# Substitutions in a minibinder against a DUF222 protein

The target was a DUF222 domain-containing protein from Actinomycetes: MANDEIPQPTDAEIAAALRPIYEPTRERARMAEIAERLRHTTDPDELAERNRAGARLAVLDRQICVMSRDALDRIGLWHAAGMIDAALEAADDAQRDADEVLPGSD

The starting design was an 81-residue minibinder: MSLEELEALAAALEEYLAVAPRAFDEYRERLASAAAGLDEEEEEFARDYRQFLRDSESAMVEWRRRKLRRVRRRIRRIRAQ

Folding the sequences together gives this model.
Amino acid sequence: MANDEIPQPTDAEIAAALRPIYEPTRERARMAEIAERLRHTTDPDELAERNRAGARLAVLDRQICVMSRDALDRIGLWHAAGMIDAALEAADDAQRDADEVLPGSD
Amino acid sequence: MSLEELEALAAALEEYLAVAPRAFDEYRERLASAAAGLDEEEEEFARDYRQFLRDSESAMVEWRRRKLRRVRRRIRRIRAQ
């Protein structure tokens, strides 16, 4: 019933669905710029700033992925939503591997 | 993890790697189209969001390539026993 035809959202529908992601994405861009600017620093205060930016990037990357998946799924862009869901799954798998302390050469 | 589980994991990784670059490209193209001719805020968002997608694709594809190599190595070891 609901999926007899896969609807193709308009450009306006895509923009509206992604609207809530605008601010986190802008913040991510700012954090990425900080991390790149300070990539080679040895100054303790700048290292602390770089570390804060990196920690914030990790939070934002996950937040944007989750928001993107949910938004794309809602408007029927299921292939793209599935792609992003697979990225989240890979991040979870990477965390599980790290927690298990797997030897890389086994 | 059993040989059967490792083989299933390898197949899933192979499937992802076969389609993921095209899926990312298609989504990025759709976003560029949706942002075309819109106001400055929407164009800036689309630019930043596409960079986020490129960063994400690079990291996830490379991680999966490394994982697949490890899984295939484990399969070879089990089969050699």

All structures and binding effects described here were computed, and none was measured.

The site was mostly helical. The binder's first helix lay against target Ile14, Leu72, Ala80, Met83 and Ala86. Its second helix crossed a largely hydrophobic patch around target Leu18, Ile21, Tyr22 and Ile64, then continued over target Ala87 and Ala90. Charged target residues bordered these surfaces, including Arg19, Arg26, Arg28, Asp11, Asp93 and Asp97.

Each step below made substitutions in the best binder so far, called the reference, and was ranked against it.

## Step 1: arginine 30 to glutamine, methionine 60 to alanine

This pair of substitutions was predicted to be neutral, so the starting design remained the reference. On the first helix, Arg30 had formed a salt bridge with target Asp11, hydrogen-bonded to the backbone of target Pro9 and rested against target Ile14. Glutamine only grazed the surface. On the second helix, Ala60 kept methionine's contact with target Ala87 but no longer reached Ala90. The lost contacts carried no apparent net cost.

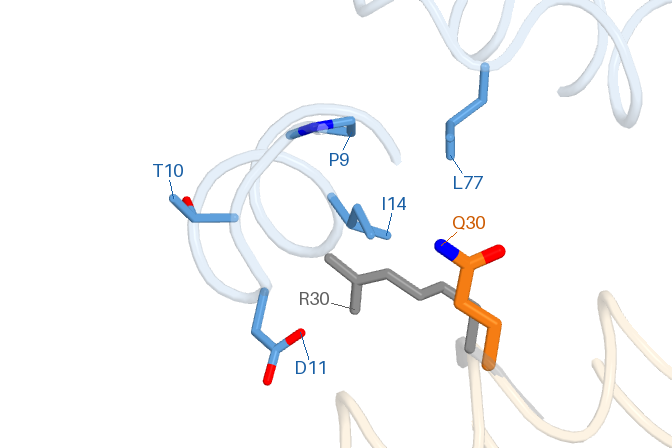
Arginine 30 (gray, the old side chain) to glutamine (orange, the new one), with target Pro9, Thr10, Asp11, Ile14 and Leu77 in blue. Throughout, dashed lines are the polar contacts of just the one model drawn; the text follows the consensus of the predictions, so the two can differ.

## Step 2: tryptophan 63 to tyrosine

Predicted affinity increased with tyrosine at position 63, and this variant became the reference. Tryptophan had lain against target Asp93 and Ala94 from the second helix. Tyrosine preserved that packing and added hydrogen bonds to target Asp97 and the backbone of Asp93. Its hydroxyl probably suited this acidic stretch, enough to outweigh the loss of a hydrogen bond from binder Arg64 to the backbone of target Ala86.

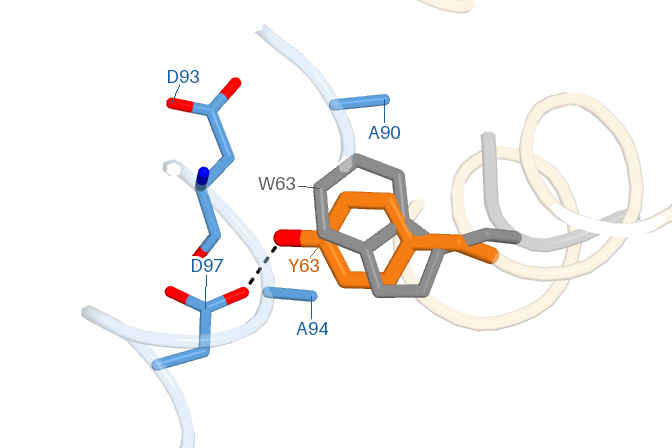
Tryptophan 63 to tyrosine, beside target Ala90, Asp93, Ala94 and Asp97.

## Step 3: glutamate 41 to isoleucine

Isoleucine at position 41 left predicted affinity about the same and was not kept. Glutamate, early in the second helix, had leaned on target Tyr22 and paired with target Arg26, whereas isoleucine only brushed Tyr22. The salt bridge seemed dispensable, perhaps because charges give up favorable interactions with water when they pair.

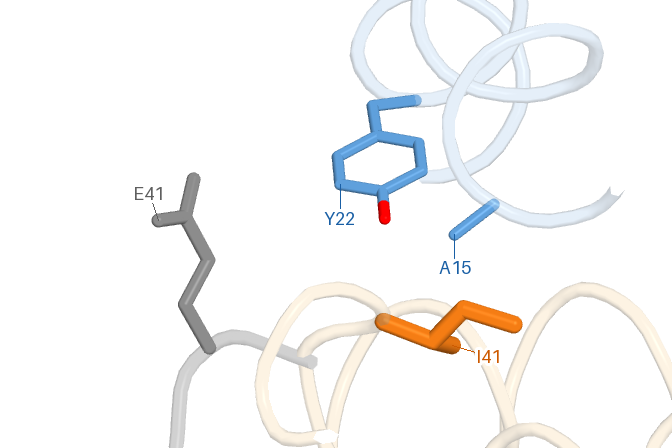
Glutamate 41 to isoleucine near target Ala15 and Tyr22, with the old binder laid onto the new pose.

## Step 4: methionine 60 to serine

The calculation favored serine at position 60, and it was carried forward. Methionine had spanned target Ala86, Ala87 and Ala90, while serine met only Ala87. Nearby, binder Tyr63 settled against target Ala90 and lost its backbone hydrogen bond to Asp93. Binder Arg64 regained its bond to target Ala86 and moved its salt bridge from target Asp93 to Glu89.

A smaller residue may have let these neighbors fit better. Size alone is an uncertain explanation, however, since alanine had brought no predicted gain when paired with Gln30 in step 1.

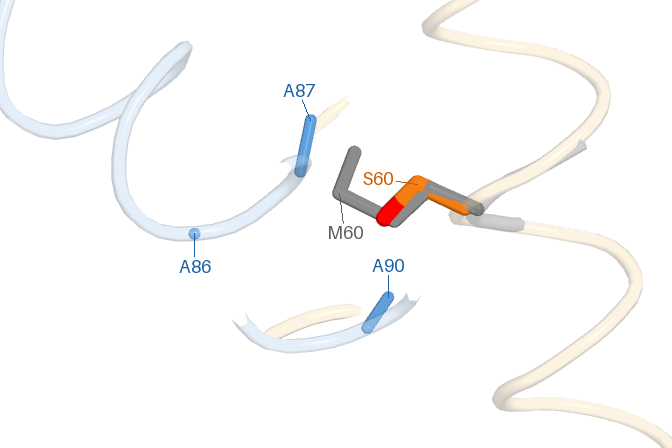
Methionine 60 to serine, facing target Ala86, Ala87 and Ala90.

## Step 5: phenylalanine 24 to tyrosine, serine 56 to isoleucine

Together these substitutions gave a predicted gain, and both entered the reference. On the first helix, Tyr24 lay against target Met83 just as phenylalanine had. On the second, Ser56 had scarcely reached target Cys65 and Ala87, but isoleucine made firm contact with Cys65. Added hydrophobic packing is a plausible reason for the gain, although neither substitution was tested alone.

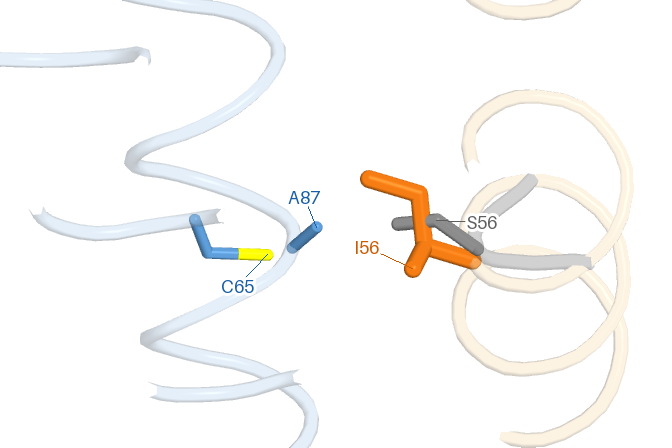
Serine 56 to isoleucine, with target Cys65 and Ala87.

## Step 6: aspartate 48 to asparagine

Asparagine at position 48 made no appreciable difference to predicted affinity, and the reference stood. Both side chains sat against target Ala29 from the second helix. They are similar in shape, so the result suggests that the negative charge mattered little here.

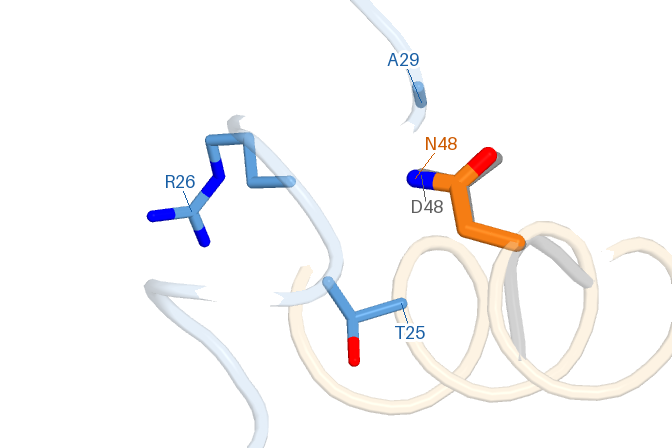
Aspartate 48 to asparagine, near target Thr25, Arg26 and Ala29.

## Step 7: tyrosine 24 to phenylalanine, arginine 64 to lysine

The calculation ranked this pair about level with the reference, and it was set aside. Phe24 still contacted target Met83. On the second helix, Arg64 had touched target Ala86, bonded to its backbone and paired with target Glu89. Lysine merely skimmed target Ala90 and Asp93, while binder Lys67 gained a salt bridge with target Asp97. Neither the hydroxyl at 24 nor the arginine at 64 appeared essential, though opposing effects could have canceled.

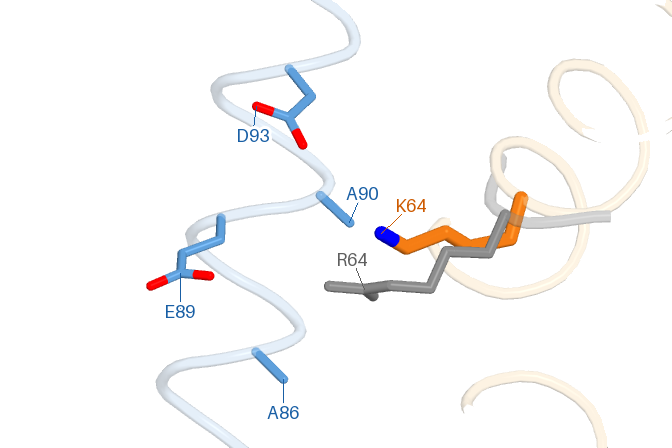
Arginine 64 to lysine, alongside target Ala86, Glu89, Ala90 and Asp93.

## Step 8: arginine 30 to glutamine, arginine 64 to tyrosine

Replacing both arginines was predicted to be neutral, leaving the reference unchanged. Gln30 again gave up the polar links to target Pro9 and Asp11. Tyr64 lost the salt bridge to target Glu89, but hydrogen-bonded to the target backbone at Ala86 and Ala90 and rested on Ala90. New contacts from binder Ala34 to target Ile14 and from binder Lys67 to target Asp93 may have offset the losses.

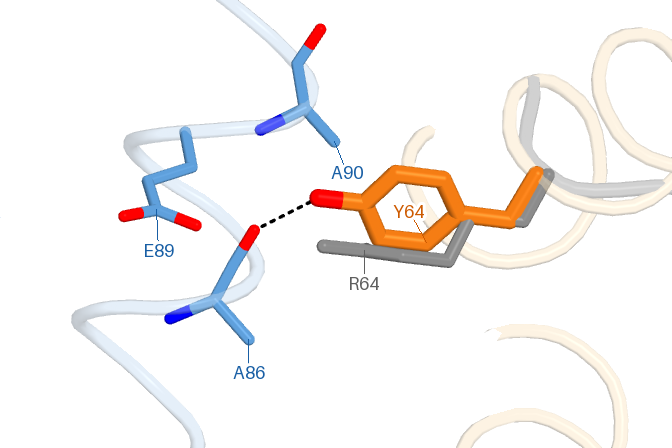
Arginine 64 to tyrosine, with target Ala86, Glu89 and Ala90.

## Step 9: phenylalanine 52 to isoleucine, arginine 64 to leucine

This combination produced a large predicted loss and was dropped. In the middle of the second helix, Phe52 had nestled among target Arg28, Asp61, Ile64 and Cys65. Isoleucine reached only Arg28 and Ile64, and binder Leu64 found no lasting partner. The whole binder shifted, and its Tyr27, Arg30 and Asp48 lost packing contacts.

Other replacements of binder Arg64 had been tolerated, so suspicion falls on position 52, where a branched side chain probably could not fill the ring's space. The paired change does not prove this.

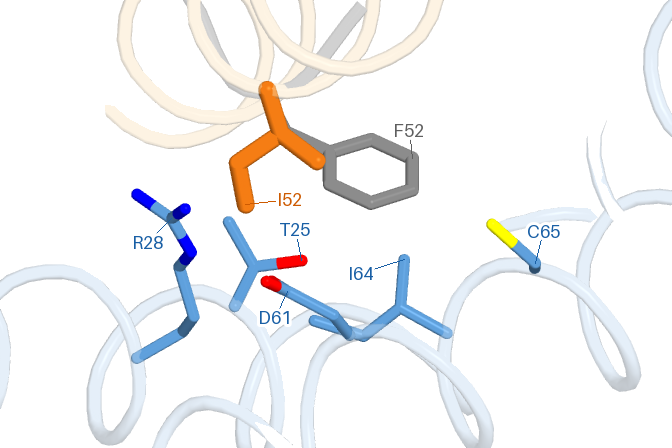
Phenylalanine 52 to isoleucine, among target Thr25, Arg28, Asp61, Ile64 and Cys65.

## Step 10: tyrosine 16 to methionine

Predicted affinity decreased with methionine at position 16, so tyrosine stayed. Its ring had reached from the first helix to target Ala86, whereas methionine made no persistent contact. Other contacts rearranged, with binder Leu31 replacing Tyr27 against target Leu72 and binder Tyr49 leaving target Ile64. A rigid ring may have supported this end of the interface better than a flexible chain.

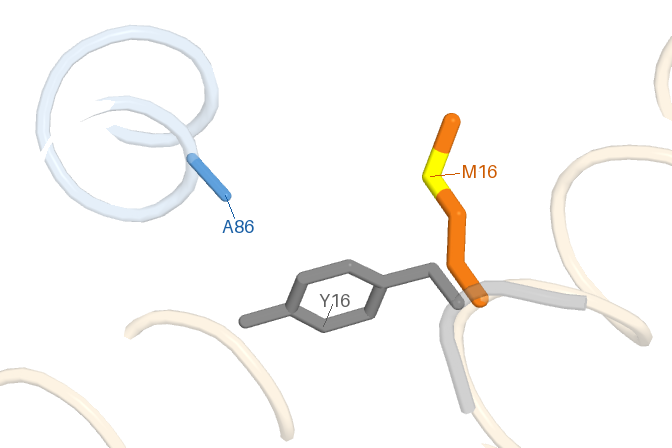
Tyrosine 16 to methionine, next to target Ala86.

## Step 11: arginine 64 to tyrosine

On its own, tyrosine at position 64 left predicted affinity essentially unchanged and was not adopted. As in step 8, it lay on target Ala90 and bonded to the backbone there and at Ala86, while binder Lys67 paired with target Asp93. This looked like an even trade for arginine's contacts, including the salt bridge to target Glu89.

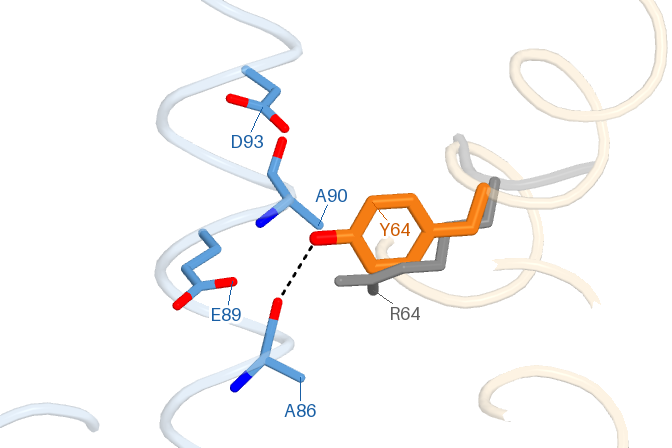
Arginine 64 to tyrosine, beside target Ala86, Glu89, Ala90 and Asp93.

## Step 12: serine 33 to leucine, glutamate 41 to lysine

These substitutions were jointly disfavored by the calculation, and neither was kept. Ser33, on the first helix, had lightly touched target Asp11, and Glu41 had engaged target Arg19, Tyr22 and Arg26. Neither replacement held a stable contact. Since uncharged isoleucine had been tolerated at 41, repulsion between lysine and the target arginines is a likelier cause than the missing salt bridges alone. Leu33 may also have contributed.

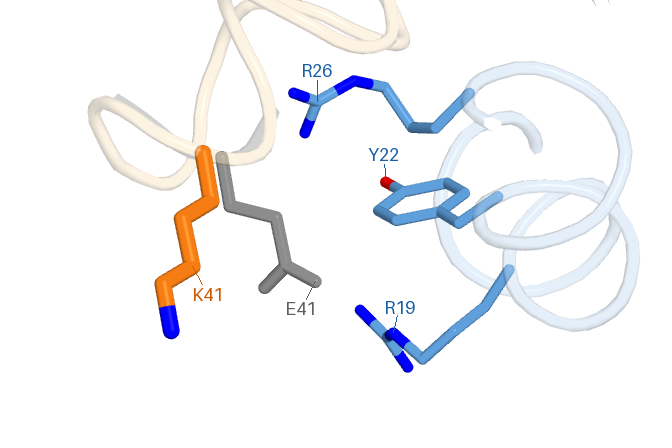
Glutamate 41 to lysine, near target Arg19, Tyr22 and Arg26.

## Step 13: arginine 64 to methionine, arginine 74 to alanine

There was neither a predicted gain nor a loss from this pair, and the reference was retained. Met64 exchanged arginine's contacts for packing against target Ala90, and binder Lys67 again paired with target Asp93. Position 74, late in the second helix, had no regular target partner as either residue, which would explain its apparent tolerance.

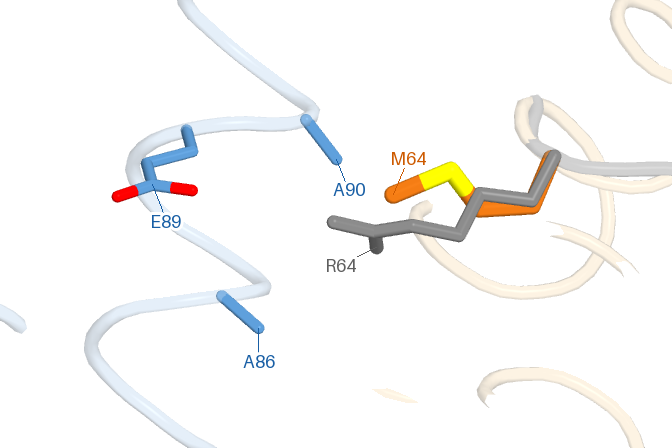
Arginine 64 to methionine, facing target Ala86, Glu89 and Ala90.

## Step 14: tyrosine 49 to glutamine, serine 60 to methionine

Predicted affinity was lower with these second-helix substitutions, and they were discarded. Tyr49 had fitted against target Ile21 and Ile64 while hydrogen-bonding to target Ser68. Glutamine offered only a bond to target Thr25. Met60 reached target Ala90 again, and binder Ile56 slid from target Cys65 to Asp61. Either substitution could have hurt, since one removed a ring from a hydrophobic patch and the other reversed step 4.

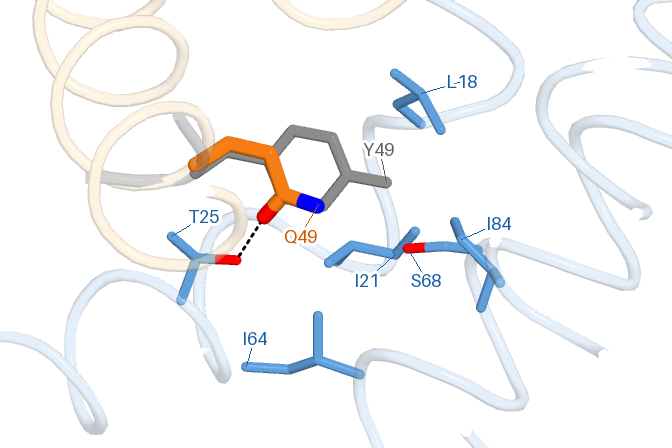
Tyrosine 49 to glutamine, among target Leu18, Ile21, Thr25, Ile64, Ser68 and Ile84.

## Step 15: alanine 23 to tyrosine, glutamate 44 to asparagine

The pair was predicted to be neutral and was not carried forward. On the first helix, Ala23 had contacted target Met83. Tyrosine met target His79 instead, and binder Tyr24 gained a hydrogen bond to the Met83 backbone. On the second helix, Asn44 lost only a faint contact with target Arg26. The larger residue at 23 seemed to relocate packing without improving it.

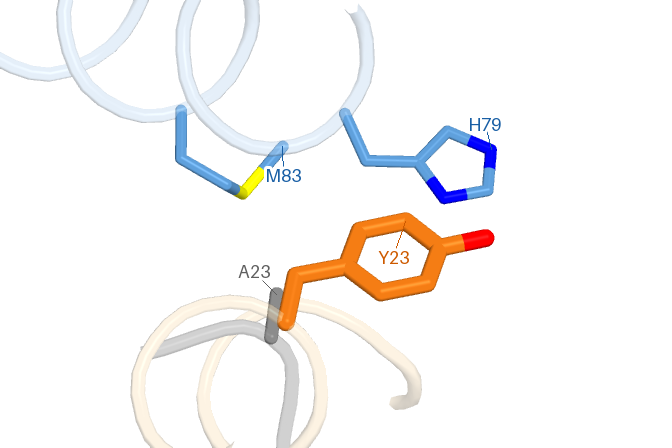
Alanine 23 to tyrosine, with target His79 and Met83.

## Step 16: tyrosine 49 to phenylalanine, arginine 74 to leucine

This variant was predicted to be deleterious, so the reference held. Phe49 stayed against target Ile21 and picked up Leu18, but lost target Ile64 and the hydrogen bond to Ser68. Binder position 74 remained out of steady contact, and some first-helix contacts rearranged. The missing hydroxyl at 49 is the likeliest cause, though an indirect effect of Leu74 cannot be excluded.

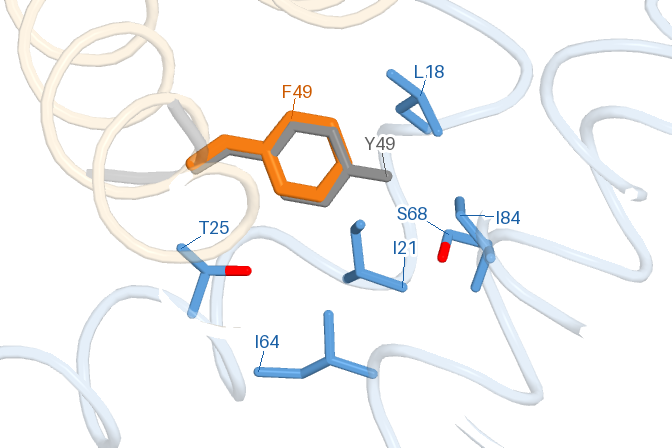
Tyrosine 49 to phenylalanine, with target Leu18, Ile21, Thr25, Ile64, Ser68 and Ile84.

## Step 17: glutamate 42 to lysine

Lysine at position 42 brought a predicted loss, and glutamate was retained. Near the start of the second helix, Glu42 had rested against target Tyr22, which lysine hardly reached. Among other rearrangements, binder Tyr49 lost contact with target Ile64. Besides loosening the packing, the substitution may have put an unfavorable positive charge near target Arg19 and Arg26.

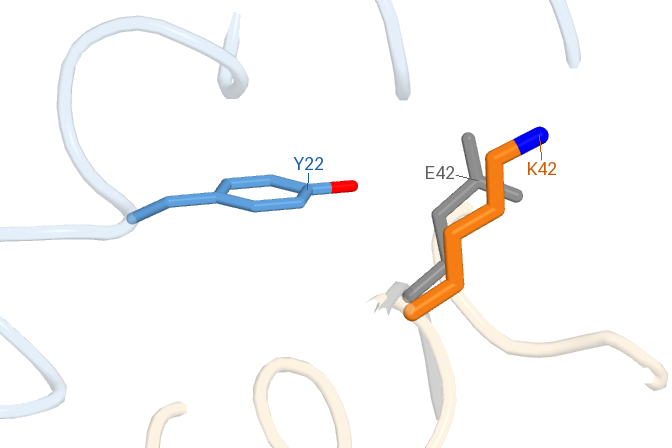
Glutamate 42 to lysine, beside target Tyr22.

## Step 18: alanine 23 to isoleucine, leucine 31 to valine

Predicted affinity was higher with these first-helix substitutions, and both joined the reference. Ile23 contacted target His79 and Met83 together, where alanine had reached only Met83 and tyrosine only His79. Val31, like leucine before it, barely met the target. Binder Tyr16 and Tyr24 gained contacts with target Met83, while binder Tyr27 moved from Met83 to target Leu77. Fuller packing around Ile23 could explain the gain, but its share cannot be separated from that of Val31.

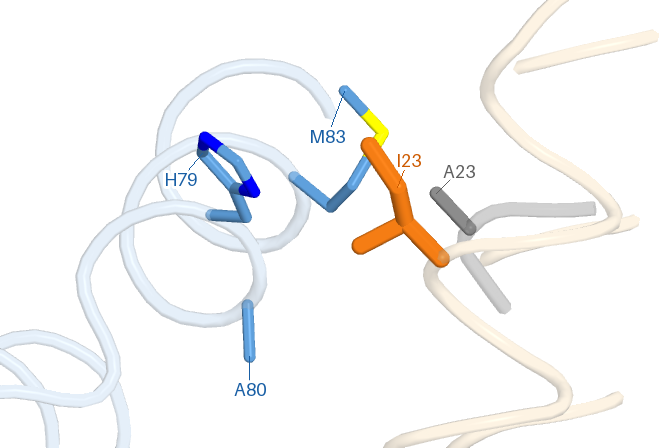
Alanine 23 to isoleucine, near target His79, Ala80 and Met83.

## Step 19: arginine 30 to serine

Predicted affinity hardly moved with serine at position 30, and the reference kept arginine. Serine lost the salt bridge to target Asp11 and the backbone bond to target Pro9, and only skimmed target Ile14. As with glutamine earlier, the contacts suggested a cost that did not appear.

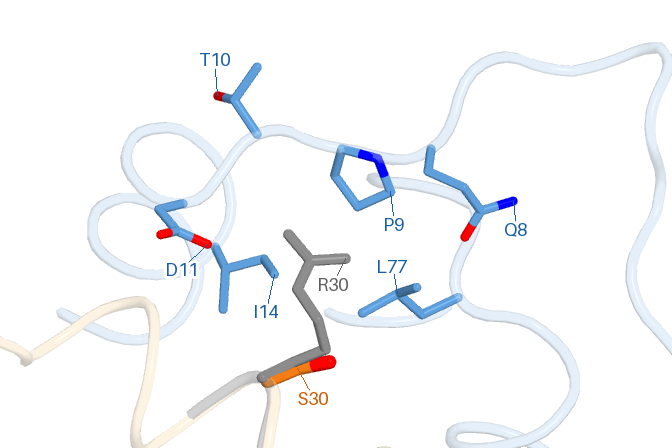
Arginine 30 to serine, with target Gln8, Pro9, Thr10, Asp11, Ile14 and Leu77.

## The resulting design

The best design overall was the reference from step 18: MSLEELEALAAALEEYLAVAPRIYDEYRERVASAAAGLDEEEEEFARDYRQFLRDIESASVEYRRRKLRRVRRRIRRIRAQ

It carried alanine 23 to isoleucine, phenylalanine 24 to tyrosine, leucine 31 to valine, serine 56 to isoleucine, methionine 60 to serine and tryptophan 63 to tyrosine. The calculation ranked it far above the starting design and modelled its interface with confidence.

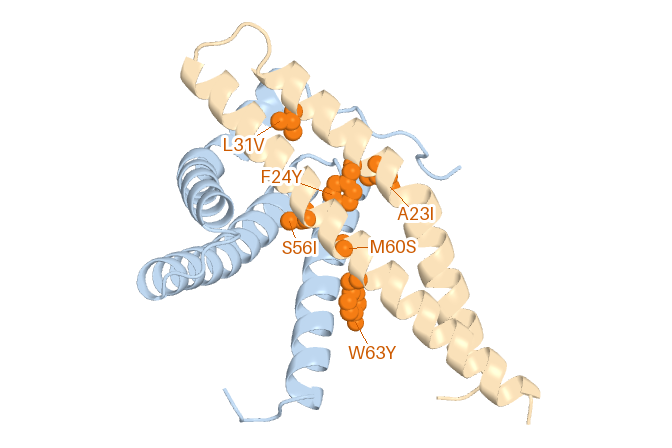
The final complex, with the target in pale blue, the binder in pale orange and side chains that differ from the start as orange spheres.

## What this target wants from a binder

The predictions favor an aromatic center on the binder's second helix: phenylalanine at 52 against target Ile64 and Cys65, and tyrosine at 49 with its hydroxyl on target Ser68. Both preferences were inferred from paired substitutions. Single substitutions support tyrosine at 63, bonding to target Asp97, serine over methionine at 60, and tyrosine over methionine at 16. Binder Phe45 and Asp55 also sat in the interface, as did Tyr27, but were never varied.

The favored combinations placed branched hydrophobic side chains at binder position 23, against target His79 and Met83, and at 56, against target Cys65. Binder positions 30, 48 and 64 appeared more permissive, and several salt bridges could be removed at no predicted cost.

The predictions argue against removing the rings at binder positions 16, 49 and 52, or the hydroxyl at 49. They also disfavor lysine at 42, and probably at 41, where the binder faces target Tyr22 and its neighboring arginines.